The target is an anti-sigma factor antagonist from an unclassified Streptomyces.

Target sequence: MAKKETKGTDQAVQAGLLSVVTTVDAGIRVVSPTGEIDQQTSEPLRQALDATAPPGPRVVADMSGVSFMDSTGINILIAAHRDLAEAGGWLRLAAPTGPVLHTIRLVGIDTVIDCHDTLRQALNT

Starting binder sequence: SDEEIKEEAKIIIRLLEGGDLEEIAKKKLYQKVKDNKEELLRFASRLKDDPELARKIIKLLNDMEEYWKKEEEKEEKQ

The predicted pose of the binder on its target:
Amino acid sequence: MAKKETKGTDQAVQAGLLSVVTTVDAGIRVVSPTGEIDQQTSEPLRQALDATAPPGPRVVADMSGVSFMDSTGINILIAAHRDLAEAGGWLRLAAPTGPVLHTIRLVGIDTVIDCHDTLRQALNT
Amino acid sequence: SDEEIKEEAKIIIRLLEGGDLEEIAKKKLYQKVKDNKEELLRFASRLKDDPELARKIIKLLNDMEEYWKKEEEKEEKQ
């Protein structure tokens, strides 16, 4: 017995695992993912961090809404850092919390990518 | 603490098991494993209630040793 209405429910559950909001603050792209970052959810984040996206290659990733991140997330951040630097900009991380902050520190991402306790600090550096 | 060591070991193992981690991150993780080798060995030897995790920690230590052996061979050839 097929339920055609369940198509929207299945897509909504997967779409609800990571949402990404992009805003602009004084020429800086503020990318704000919410949810879990893994191979299945990561595409919106990768697109939002694209070095060629407007307004330019200066990006703050606001990590305050990220509840989980695996190797896919780590690789996306490293690749974005490299690509943005090559485009003449930079990537900064803001406000990682809980398990994500622990992972960032354990891997040492904060020695490669500038990481700030708050969004305001990341924007004003 | 034993719980902190356990959770960190699980995170490191999971991150490395995918095999896709960027080299700079992999090197940093294996450096952390190297710096804490004796602590990890002692924890694994005491971990009687989770033999699966103990085995994974021993594998992690062996993989870390092999990684640094290969890195030393690269430096000698340069």

All structures and outcomes here are model predictions, untested by experiment.

## Round 1

Problem: Is a variant with L15I, D20P and E66K predicted to at least match the starting binder?

Solution: Yes, it surpasses it and becomes the parent sequence. In the binder's first helix, I15 trades leucine's packing on target D70 and I74 for T103 and gains backbone hydrogen bonds with S71. Loop residue P20 loses aspartate's bond to target S71 but keeps a backbone bond to N75, while K66 makes no steady contact. Binder R14 also gains a salt bridge with target E36. No single edit can be credited.

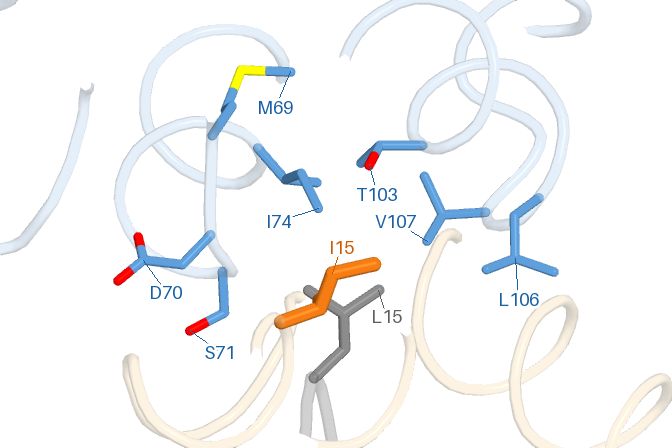
L15I near target S71, I74 and T103, with the old side chain gray, the new one orange and target residues blue. Only one of the repeated predictions is pictured each time, with dashes for its possible hydrogen bonds; the discussion ignores those that don't recur across predictions.

## Round 2

Problem: Is the binder predicted to bind better with E22Y and L29S?

Solution: No, far worse. Y22 keeps glutamate's contacts with target N75 and I78. In the second helix, L29 packs against target L106 and V107, whereas S29 only grazes V107. Losing that nonpolar cover is the likelier cause.

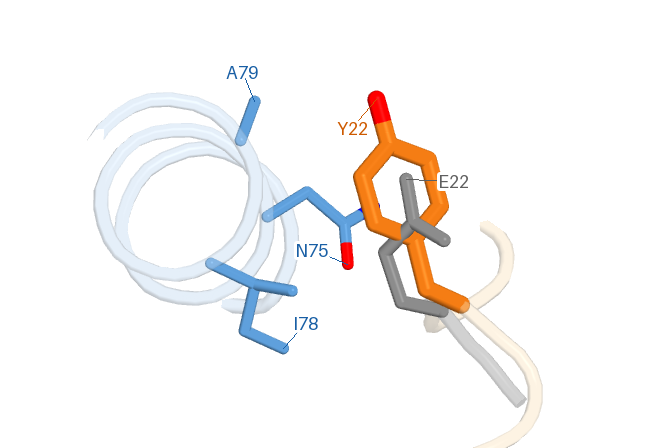
E22Y beside target N75 and I78.

## Round 3

Problem: Suppose E8L, G19H and K28W are introduced. What happens to binding?

Solution: It probably weakens sharply. L8 swaps a hydrogen bond to target H102 for packing on L106, and H19 keeps glycine's backbone bond to S71. W28 spreads from target V107 onto I78, G108, I109 and V112, but binder I15 and G18 lose their backbone bonds to S71. Added bulk may displace these anchors.

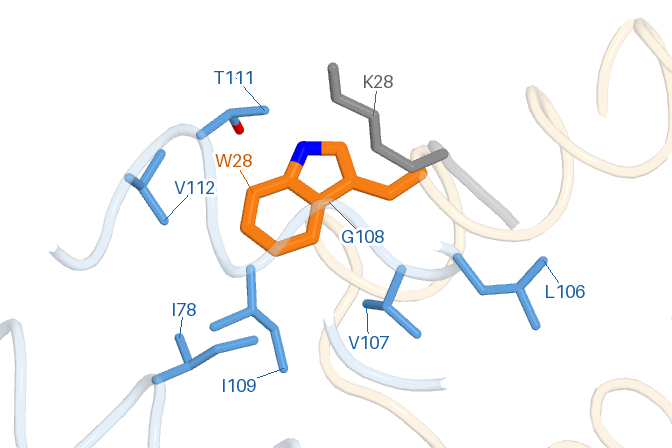
K28W among target I78, V107, I109 and V112.

## Round 4

Problem: Do I15W, L21N and K28Q improve or worsen predicted binding?

Solution: They worsen it greatly, leaving no reliable bound structure. Tryptophan may be too large for I15's place against target S71 and T103. Asparagine removes the nonpolar side chain that binder L21 lays on target I74, and glutamine replaces a lysine resting on V107.

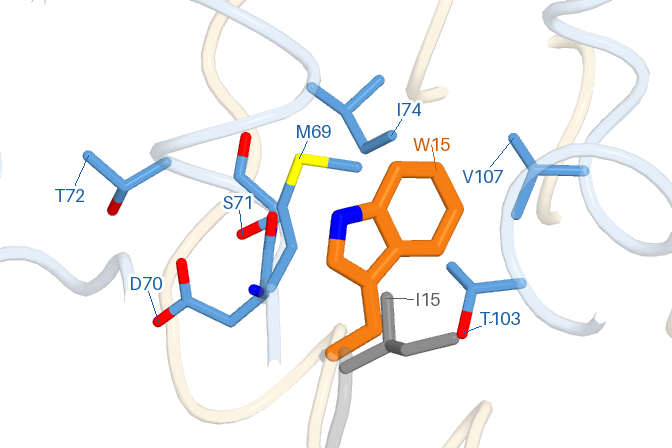
I15W near target S71, I74 and T103.

## Round 5

Problem: What is the expected outcome of I15L and E39A relative to the parent sequence?

Solution: Binding is likely much impaired. L15 packs on target D70, I74 and T103 but keeps only part of isoleucine's backbone bonding with S71. The binder also loses its links to target H102, E36 and T72. Position 39 has no steady contact either way, suggesting that isoleucine's branching close to the backbone seats the first helix better.

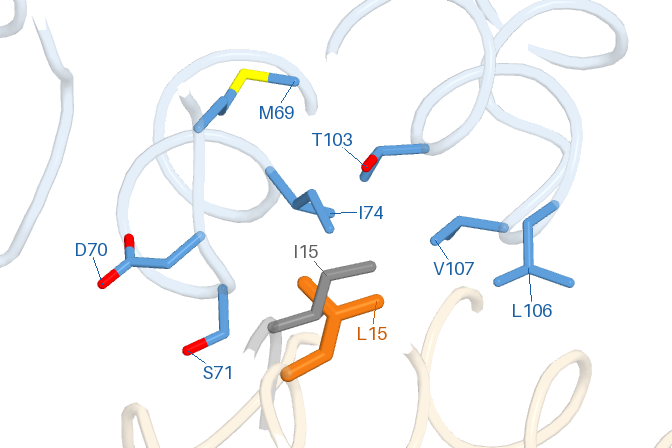
I15L near target D70, S71, I74 and T103.

## Round 6

Problem: What happens to binding when the binder carries L21S and I24F?

Solution: It probably deteriorates badly. In the second helix, F24 packs on target I78 and V112, where isoleucine only brushes V107 and V112. In the loop, however, S21 gives up leucine's packing on target S71 and I74 and scarcely reaches N75. That loss plausibly outweighs the ring's added contact.

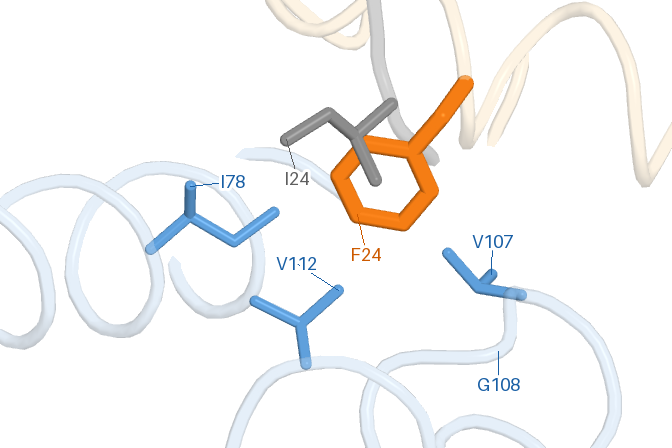
I24F beside target I78 and V112.

## Round 7

Problem: Is a variant with R14Y, I15E and E22Y expected to hold its own against the parent sequence?

Solution: No, it falls far short, with no dependable placement on the target. Tyrosine cannot reproduce R14's salt bridge to target E36, and E15 brings a negative charge near target D70. Y22 replaces a glutamate lying on target N75 and I78. Any of these could contribute.

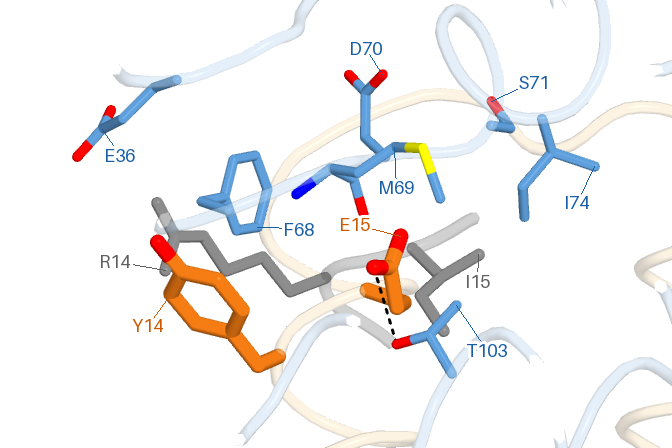
I15E and R14Y near target E36, F68, D70 and S71.

## Round 8

Problem: Do E22A and L29M give better predicted binding?

Solution: No, worse. A22 keeps the backbone bond to target N75 but loses glutamate's packing on N75 and I78. M29 only skims target L106 and V107, which leucine covers. Both edits thin the packing, and new contacts from binder I24 and K28 apparently do not compensate.

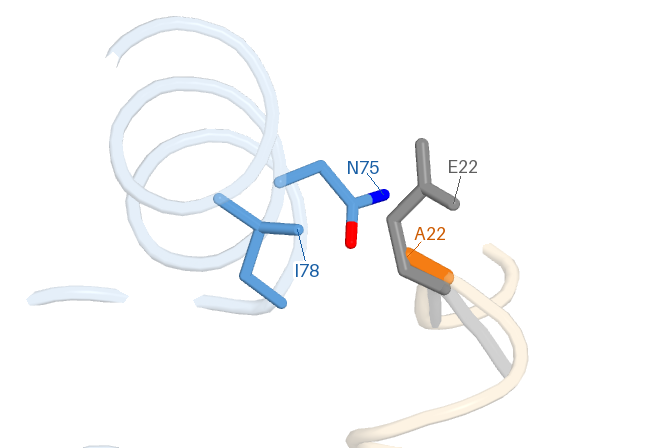
E22A beside target N75 and I78.

## Round 9

Problem: How would binding respond to R14Q, L21I and L29M?

Solution: It would probably weaken greatly. Q14 loses the salt bridge to target E36 and most contact with F68. I21 keeps target I74 but loses S71, and M29 keeps V107 but loses L106. Binder I15 also sheds its backbone bonds to S71, so even conservative edits seem able to unseat the interface together.

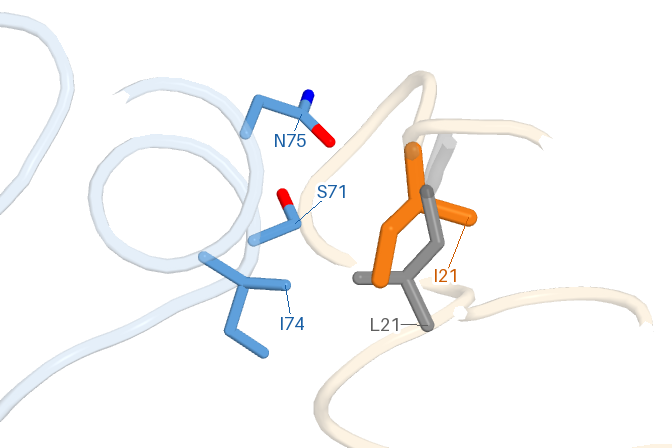
L21I beside target S71, I74 and N75.

## Round 10

Problem: Are I15L, E22L and A25S expected to help or harm binding?

Solution: They harm it severely, and no convincing complex emerges. L15 repeats an edit from the round 5 setback. L22 removes the acidic side chain beside target N75 and I78, while S25 puts a hydroxyl where alanine meets nonpolar target V107. Their separate effects are unresolved.

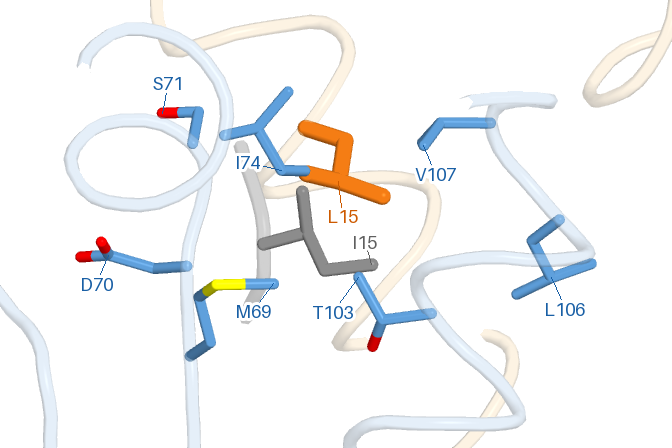
I15L near target S71, I74 and T103.

## Round 11

Problem: How are L21T, E22G and A25K expected to compare with the parent sequence?

Solution: Binding is likely far poorer, and the binder's position is uncertain. Threonine offers target I74 less nonpolar surface than leucine, and glycine has no side chain for I78. Lysine may crowd the space that binder A25 occupies against target V107.

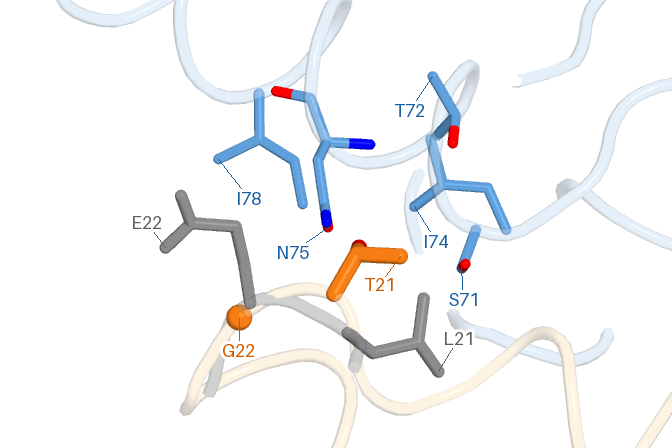
L21T and E22G laid onto the parent sequence's pose, near target S71, I74, N75 and I78.

## Round 12

Problem: What becomes of binding with I15L, E22K and K28Q?

Solution: It probably deteriorates steeply, again without a trustworthy bound structure. Leucine replaces the isoleucine at target S71 and T103, and glutamine the lysine on V107. K22 reverses a charge that pairs with target R82 in the starting design, so repulsion may contribute.

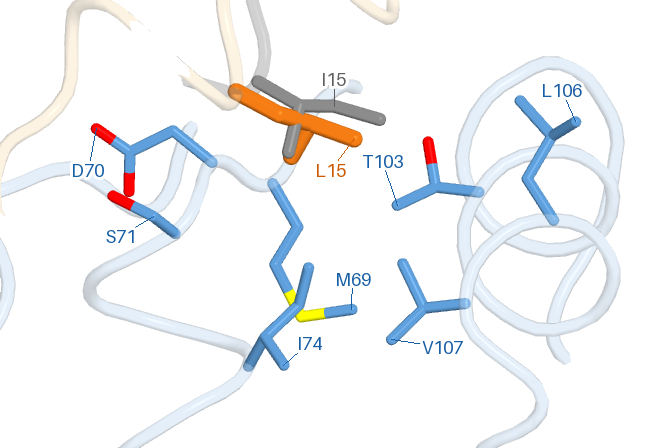
I15L near target D70, S71 and T103.

## Round 13

Problem: Does a variant with I11L and E22D at least equal the parent sequence in predicted binding?

Solution: Yes, it surpasses it and becomes the new parent sequence. L11 packs on target H102, as isoleucine does. D22 keeps the backbone bond to target N75 and the packing on I78, loses packing on N75, and gains a salt bridge with R82. The shorter acid may position its charge better, though L11 could share the credit.

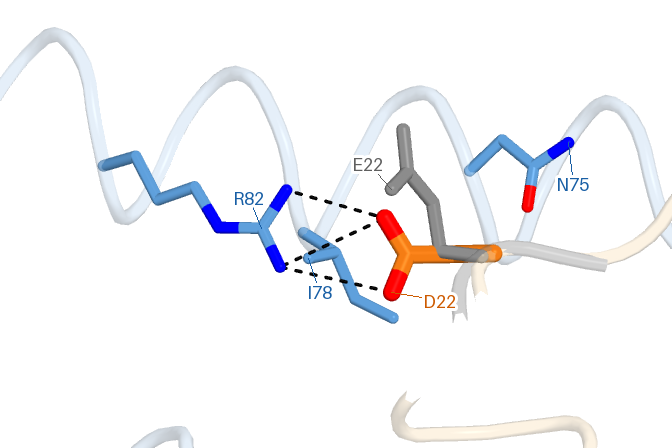
E22D beside target N75, I78 and R82.

## Round 14

Problem: Is predicted binding better with I24F, K28N and N36M?

Solution: Yes, better, and all three edits carry forward. F24 packs on target G108 and V112, where isoleucine makes only glancing contact with R82 and V112. N28 gives up lysine's contacts with target G108 and T111 but stays on V107 and hydrogen-bonds to its backbone. Binder position 36 has no steady contact either way. The success of this F24 variant suggests that L21S drives the loss in round 6.

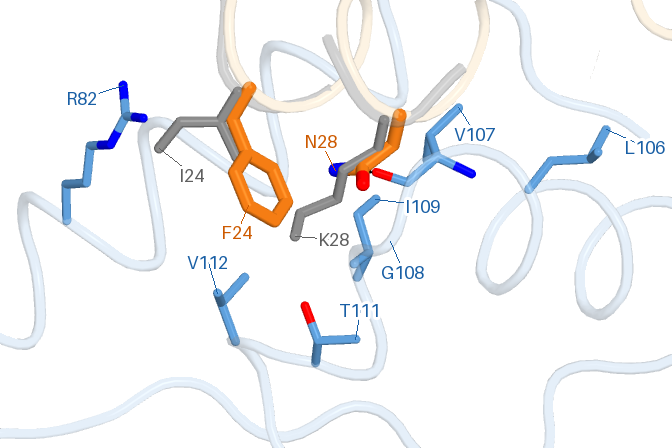
K28N and I24F near target V107, G108, T111 and V112.

## Round 15

Problem: Suppose the binder acquires I12R, I15R and F24I. How does binding change?

Solution: It probably weakens drastically, with no credible bound arrangement. R12 replaces an isoleucine that only grazes target L106, and I24 removes the ring from G108 and V112. R15 puts a long, charged side chain into isoleucine's site at target S71 and T103, perhaps the most disruptive change.

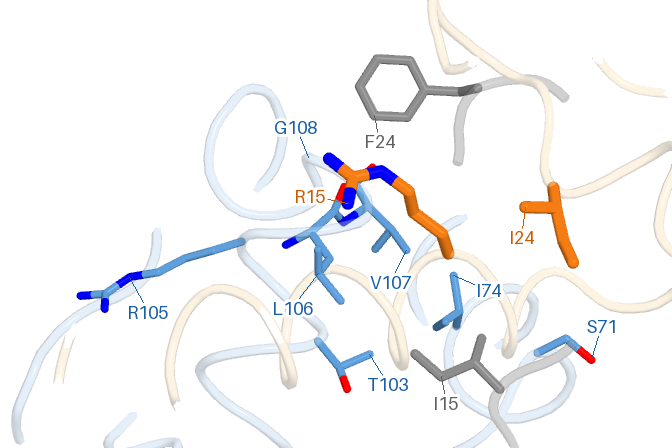
F24I and I15R laid onto the parent sequence's pose, near target S71, T103 and G108.

## Round 16

Problem: Do N28K and E76K improve or worsen predicted binding?

Solution: Neither; they look neutral, and the parent sequence stays. K28 still packs on target V107 but loses asparagine's bond to its backbone. Position 76, in the third helix, has no steady contact either way. That bond therefore seems dispensable, hinting that F24 matters more in round 14.

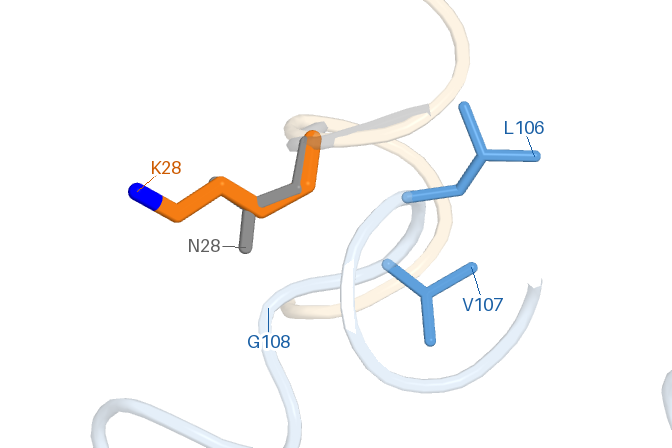
N28K beside target L106, V107 and G108.

## What the predictions favor

The best design comes from round 14 and is predicted to bind far better than the start. It carries I11L, L15I, D20P, E22D, I24F, K28N, N36M and E66K.

Final binder sequence: SDEEIKEEAKLIIRILEGGPLDEFAKKNLYQKVKDMKEELLRFASRLKDDPELARKIIKLLNDMEKYWKKEEEKEEKQ

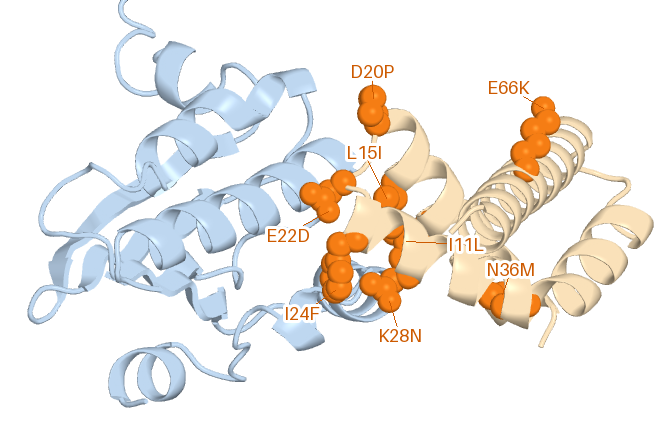
The final complex, with the target pale blue, the binder pale orange and side chains that differ from the start as orange spheres.

In the binder's first helix, the predictions favor isoleucine at 15 against target S71 and T103, arginine at 14 for E36 and F68, and E8 and L11 at H102. Binder residues 18 to 22 offer backbone hydrogen bonds to target S71, T72 and N75, with leucine at 21 covering I74 and an acid at 22 reaching R82.

The second helix suits the target's nonpolar surface with phenylalanine at 24 on G108 and V112, alanine at 25 on V107, and leucine at 29 on L106 and V107. Position 28 appears to accept asparagine or lysine.

Although these preferences are inferred from combined edits, the predictions argue against replacing I15, L21 or L29, even conservatively, removing the charges at 14 or 22, or adding bulk at the expense of the backbone bonds to target S71.